The target is a SnoaL-like domain-containing protein from Alphaproteobacteria.

Target sequence: MLDDVIARYIQSYNARDIDGMLDCVTDDVVFENISNAGGSMRLDGKDMMRQVAELSGNAFSYRRQRLINVVSGAGKAAAEIEFEGKAAVDLPNGIKAGETVKVRGASFFEFRGNLLCRIADYS

Starting nanobody (VHH) binder, numbered sequentially: QLQLVESGGGLVQAGGSMRLSCAASGSIRVDILGWHRQAPGKQRELVAAIDQLGTKYDDSVKGRFTISRDNTKNTVYLQMNSLKVEDTAVYYCARLYYEGANAHVYWGQGTQVTVSS

All structures and effects on binding are computed predictions, and none is measured in an assay.

## Step 1: R29E/Q52E/A103P

The binder is altered by R29E/Q52E/A103P, and its predicted grip on the target loosens. In CDR1, Arg29 forms a salt bridge with target Asp90, whereas Glu29 finds no lasting partner. In CDR2, Glu52 keeps the glutamine's hydrogen bond to the Asp90 backbone but brings a negative charge close. In CDR3, Pro103 retains the backbone hydrogen bond to target Asn33. Unfavorable charge around Asp90 is a plausible cause, and the starting design is kept.

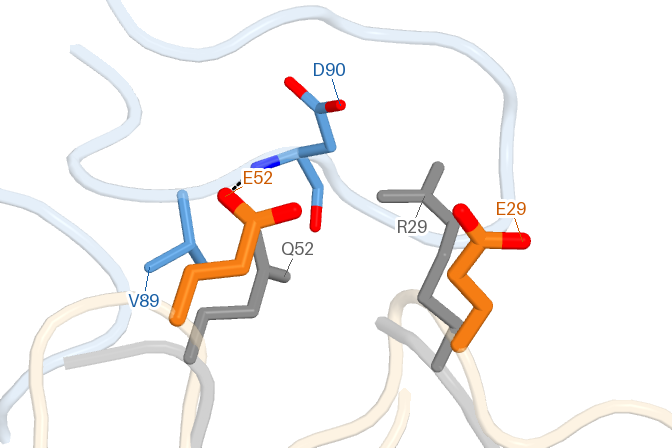
Q52E and R29E with target Val89 and Asp90; old side chains are gray, new ones orange and target residues blue. Dashes in these pictures mark polar contacts in a single prediction; the text counts only contacts that most of the models share.

## Step 2: L33Y

In this binder, L33Y sharply lowers predicted affinity. Leu33 of CDR1 only grazes target Leu55, yet the tyrosine variant cannot be placed reliably on the target. The ring may be too large for the space.

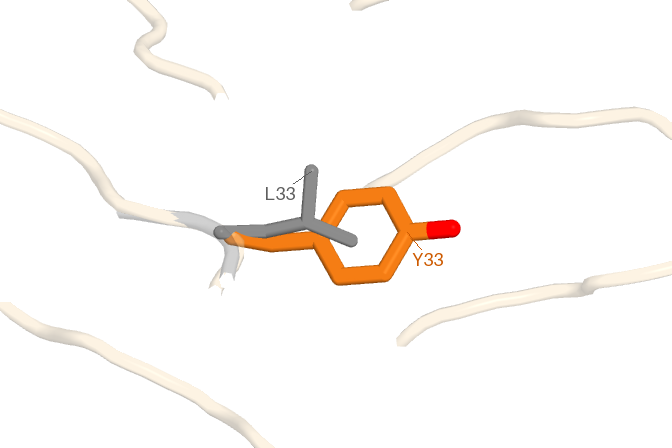
L33Y laid onto the earlier design's pose, with no target residue close enough to draw.

## Step 3: Q52G/A103P/H104K

Upon Q52G/A103P/H104K, the complex is predicted to form about as readily as before. Binder Gly52 gives up the hydrogen bond to target Asp90. Where binder His104 makes only slight contact, Lys104 lies against target Asn33, Ser40 and Met41 and hydrogen-bonds to Ser35. Gains and losses may cancel, or each may be small. The mutations are not kept.

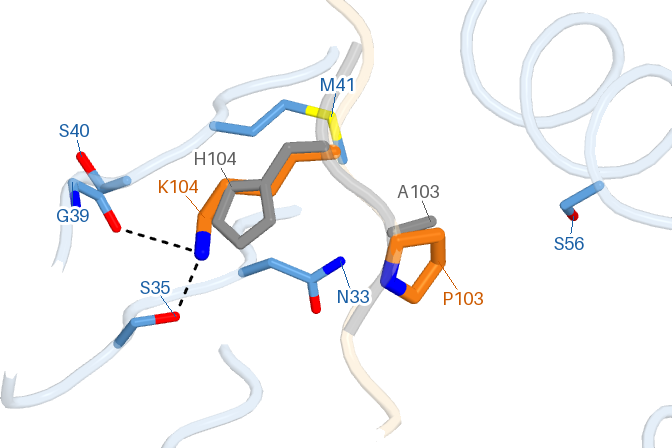
H104K and A103P with target Asn33, Ser35, Gly39, Ser40, Met41 and Ser56.

## Step 4: L33Y/L96K/G100W

L33Y/L96K/G100W pushes predicted binding steeply downward, leaving no dependable model of the complex. Lysine puts a charge where binder Leu96 rests against target Leu55 and Ser56, and tryptophan adds bulk where binder Gly100 skims target Phe60, Asn93 and Val101. Neither can be judged, since L33Y alone gives a similar result.

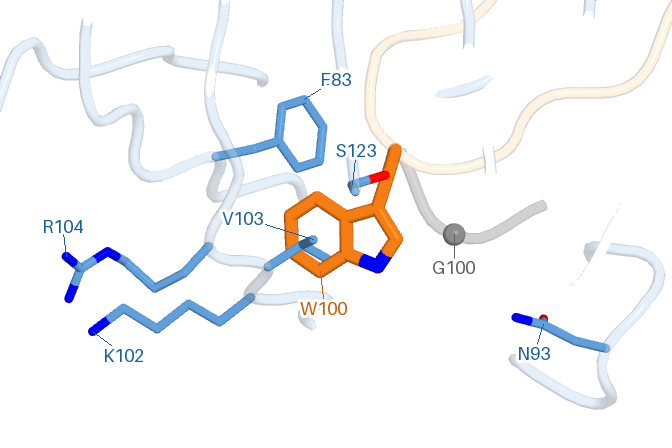
G100W laid onto the earlier design's pose, with target Phe83, Asn93, Lys102, Val103, Arg104 and Ser123.

## Step 5: L33S

There is reason to expect that L33S makes binding weaker. Serine, like leucine, hardly reaches target Leu55, but binder Arg29 loses its salt bridge and binder Val30 loses contact with target Asp90 and Pro92, while new contacts appear elsewhere. With both a larger and a smaller side chain disfavored, Leu33 may serve to hold CDR1 in shape.

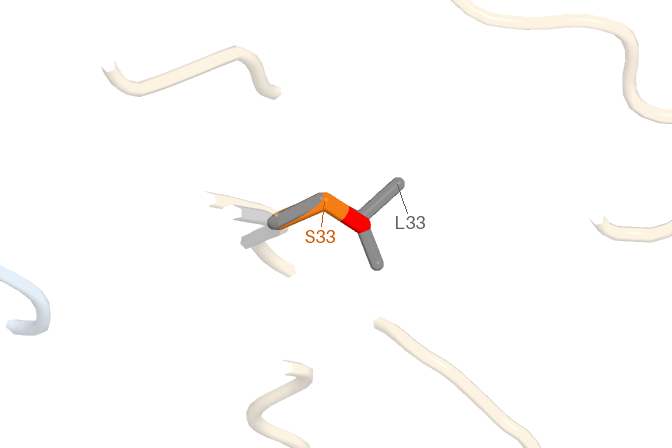
L33S, with no target residue close enough to draw.

## Step 6: K56R

Predicted affinity after K56R stands above that of the best design so far. Lys56 of CDR2 merely brushes target Glu54, whereas arginine hydrogen-bonds to the backbone of both Glu54 and Leu55. Its longer side chain and several hydrogen-bond donors probably suit the carbonyls at this helix end. The mutation is carried forward.

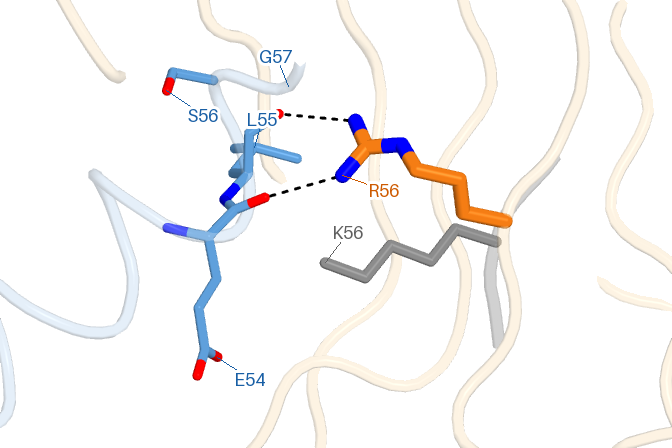
K56R with target Glu54, Leu55, Ser56 and Gly57.

## Step 7: Q52G/L53D/Y97E

The binder is altered by Q52G/L53D/Y97E, which loosens its modelled grip. Its Gln52 and Leu53 both cover target Val89; glycine and aspartate largely abandon that contact, and the hydrogen bond to target Asp90 disappears. Binder Glu97 gains contact with target Pro92. Uncovering a hydrophobic residue and adding negative charge near Asp90 may outweigh that gain.

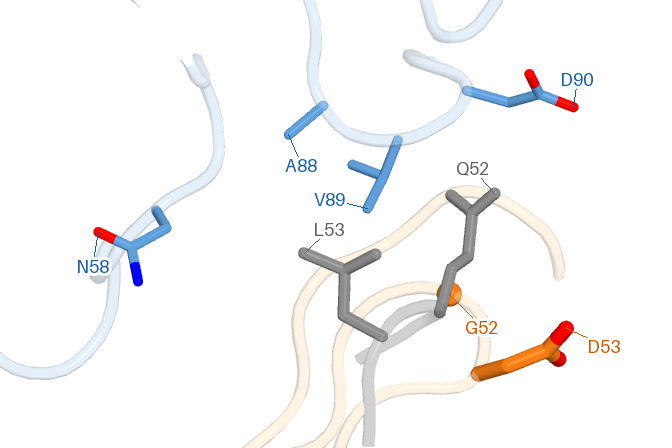
Q52G and L53D with target Asn58, Ala88, Val89 and Asp90.

## Step 8: A101W/N102L

In this binder, A101W/N102L raises predicted affinity. Trp101 keeps the alanine's contacts with target Phe83 and Val103 and extends to Gln65, Ile81, Gly105, Asp121 and Ser123. Binder Leu102 stays against target Asn33 and trades a hydrogen bond to Ser123 for packing along Asp121, Tyr122 and Ser123. Fuller nonpolar coverage of these strands is a likely reason, and both mutations are carried forward.

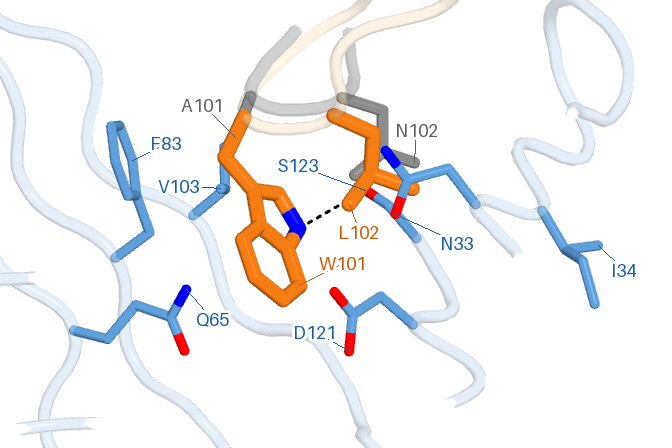
A101W and N102L with target Asn33, Ile34, Gln65, Phe83, Val103, Asp121 and Ser123.

## Step 9: L33M/G34Y/E99Y

L33M/G34Y/E99Y drives computed binding far downward, and the binder's placement becomes uncertain. Its Leu33 and Gly34 lie at the edge of target Leu55, while its Glu99 hydrogen-bonds to target Ser35 and the Gly38 backbone. The new rings could crowd either site, but no single cause is isolated.

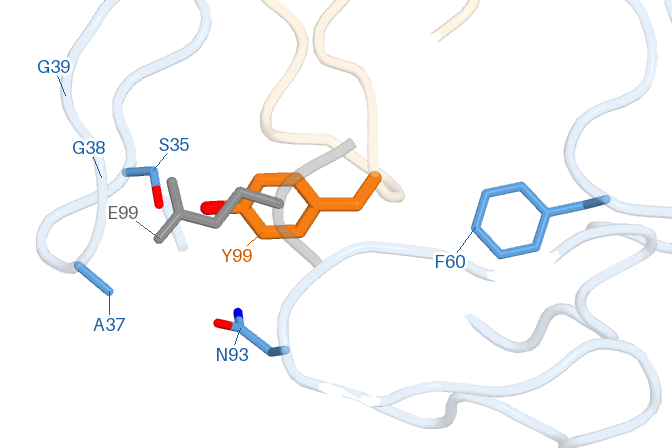
E99Y laid onto the earlier design's pose, with target Ser35, Ala37, Gly38, Gly39, Phe60 and Asn93.

## Step 10: Y97R/W101V/A103P

Y97R/W101V/A103P is expected to make binding stronger. Binder Arg97 settles against target Pro92, which the tyrosine scarcely reaches. Binder Val101 covers less than tryptophan but keeps target Phe83 and Val103 and adds Phe60, suggesting that this hydrophobic cluster does not require a large partner. Binder Pro103 preserves the backbone bond to target Asn33 and may stiffen CDR3, whose Glu99 backbone and His104 now hydrogen-bond to target Ser35. All three mutations are carried forward, their separate shares unknown.

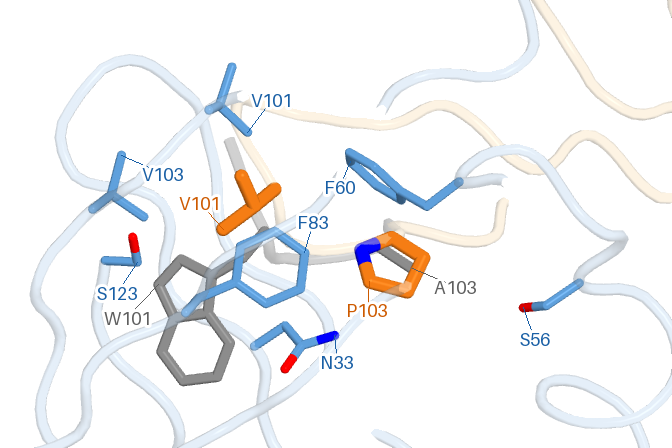
W101V and A103P with target Asn33, Ser56, Phe60, Phe83, Val101, Val103 and Ser123.

## Step 11: L53I/R97Y/L102T

Modelled affinity after L53I/R97Y/L102T stands far below that of the best design so far. Binder Ile53 still meets target Val89, but the restored Tyr97 largely releases target Pro92. Binder Thr102 gains target Phe31 and a hydrogen bond to Asn33 while leaving Asp121, Tyr122 and Ser123. The new polar bond apparently cannot make up for the lost packing.

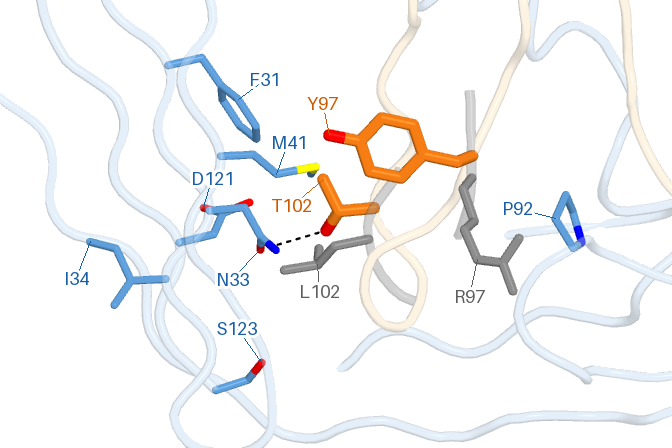
L102T and R97Y with target Phe31, Asn33, Ile34, Met41, Pro92, Asp121 and Ser123.

## Step 12: V30I/A94V/H104Q

The binder is altered by V30I/A94V/H104Q, and its predicted hold slackens. Its Ile30 loses the valine's contact with target Leu91, while its Val94 gains packing against target Leu55. Binder Gln104 bonds to the backbone of target Met41 but lacks the histidine's bond to Ser35 and its packing against Asn33 and Met41. The losses in either loop could be responsible.

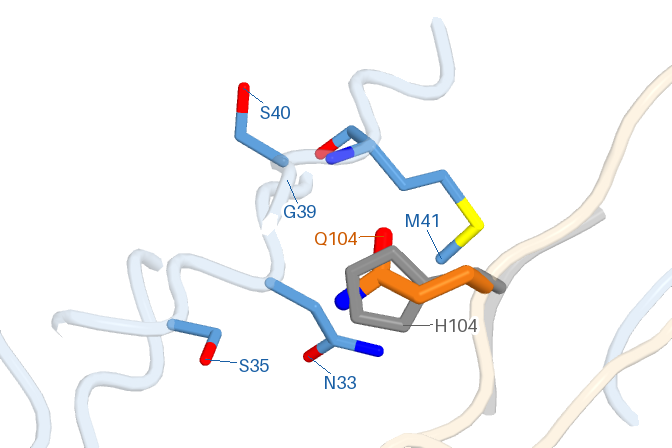
H104Q with target Asn33, Ser35, Gly39, Ser40 and Met41.

## Step 13: Q52A

Q52A leaves this binder's predicted affinity essentially unchanged. Alanine still touches target Val89 but drops the glutamine's hydrogen bond to the Asp90 backbone, so that bond seems to contribute little. The binder keeps Gln52.

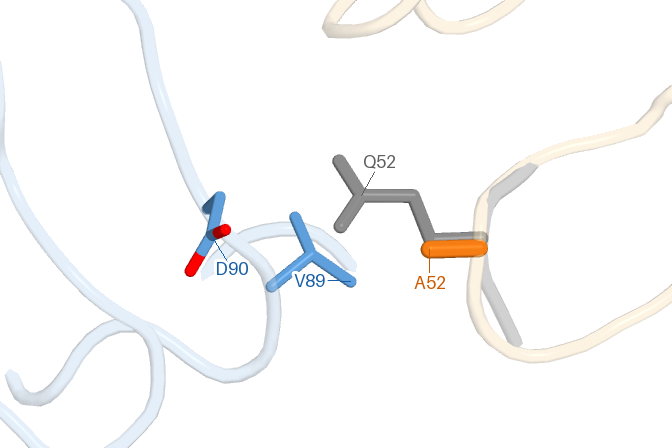
Q52A with target Val89 and Asp90.

## Step 14: Y98I/V105F

Upon Y98I/V105F, the complex is predicted to form much less readily. Binder Ile98 retains the tyrosine's contacts with target Ala59, Phe60 and Leu91, and binder Phe105 adds target Met48 to Met41 and Val52. However, the binder's framework residues His36 and Gln43 lose packing against target Gln51 and Asp47, respectively. The phenyl ring may wedge the binder away from this helix, although Y98I could also contribute.

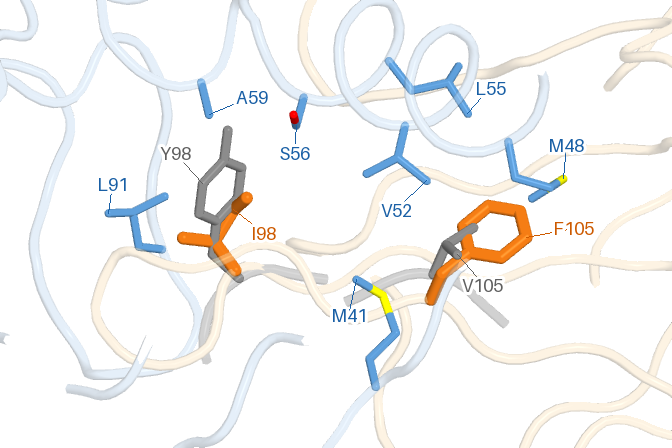
Y98I and V105F with target Met41, Met48, Val52, Leu55, Ser56, Ala59 and Leu91.

## Step 15: L33F/Q52F/R56Y

L33F/Q52F/R56Y pushes predicted binding sharply downward. Binder Phe33 remains marginal to target Leu55, and binder Phe52 keeps target Val89 without the bond to Asp90. Binder Tyr56 loses the arginine's bonds to target Glu54 and Leu55. The earlier single mutations point to positions 33 and 56 as the likelier causes.

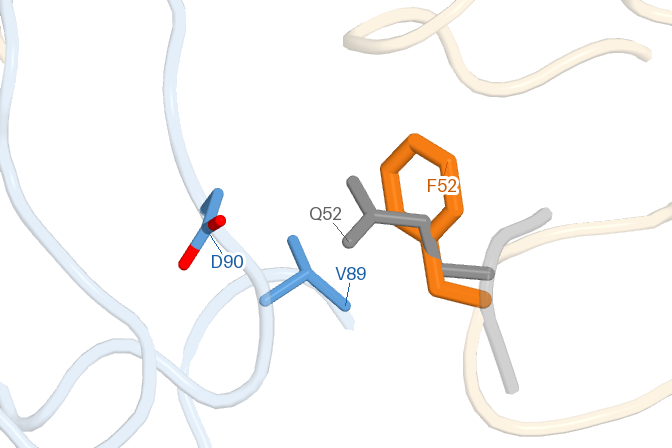
Q52F with target Val89 and Asp90.

## Step 16: G34I/H104Y

There is reason to expect that G34I/H104Y makes binding much weaker. Binder Ile34 meets target Leu55 more fully than glycine does, and binder Tyr104 extends the histidine's packing to target Ser35 and Gly39, so the local contacts do not explain the decline. Elsewhere, binder Ile32, His36 and Gln43 lose packing against target Ser56, Gln51 and Asp47, which suggests that added bulk shifts the binder.

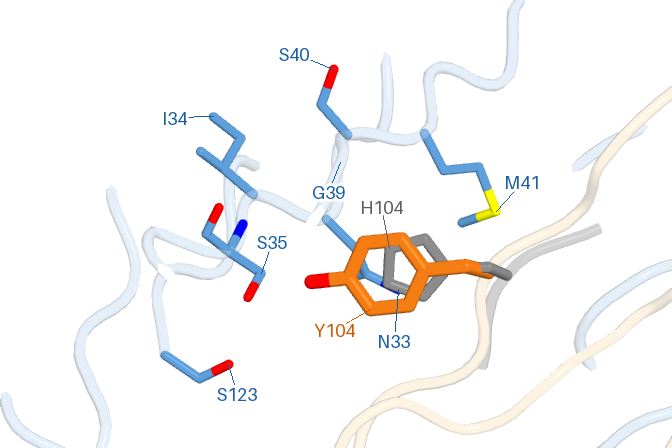
H104Y with target Asn33, Ile34, Ser35, Gly39, Ser40, Met41 and Ser123.

## Final design and the target's preferences

The best design overall comes from step 10. It carries K56R/Y97R/A101V/N102L/A103P relative to the start and is predicted to bind far more strongly, with a confidently modelled interface.

Final sequence: QLQLVESGGGLVQAGGSMRLSCAASGSIRVDILGWHRQAPGKQRELVAAIDQLGTRYDDSVKGRFTISRDNTKNTVYLQMNSLKVEDTAVYYCARLRYEGVLPHVYWGQGTQVTVSS

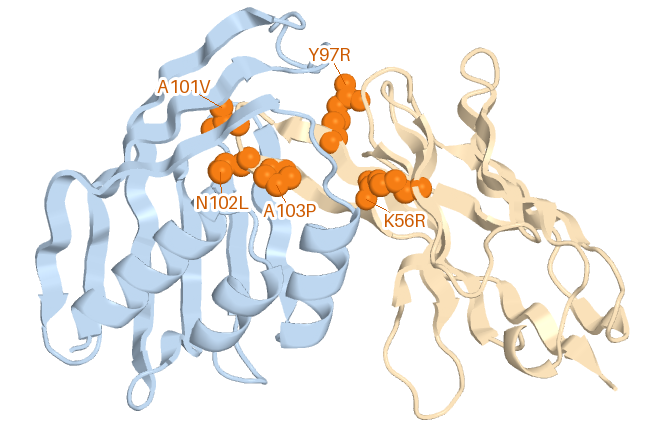
The final complex, with the target pale blue, the binder pale orange and side chains that differ from the start as orange spheres.

The predictions favor a CDR3 that lays nonpolar side chains across the target's strands. In the binder, this means valine at 101 against target Phe60, Phe83 and Val103, leucine at 102 along target Asp121 to Ser123, and a compact valine at 105 against target Met41 and Val52. Binder Arg97 and Tyr98 cover the target loops bearing Pro92 and Phe60, while binder Glu99, Pro103 and His104 supply hydrogen bonds to target Asn33 or Ser35. These preferences all rest on combined mutations.

Outside CDR3, the clearest predicted gain comes from binder Arg56 bonding to the backbone of target Glu54 and Leu55. The favored designs also keep a positive charge at binder position 29 for target Asp90, hydrophobic residues at 30 and 53 for the surrounding target loop, and framework contacts along the target helix bearing Gln51. Binder position 52 tolerates alanine.

The predictions argue against replacing binder Leu33, adding acidic residues near target Asp90, and probably enlarging binder Gly34 or Val105, where extra local contact accompanies losses elsewhere in the interface.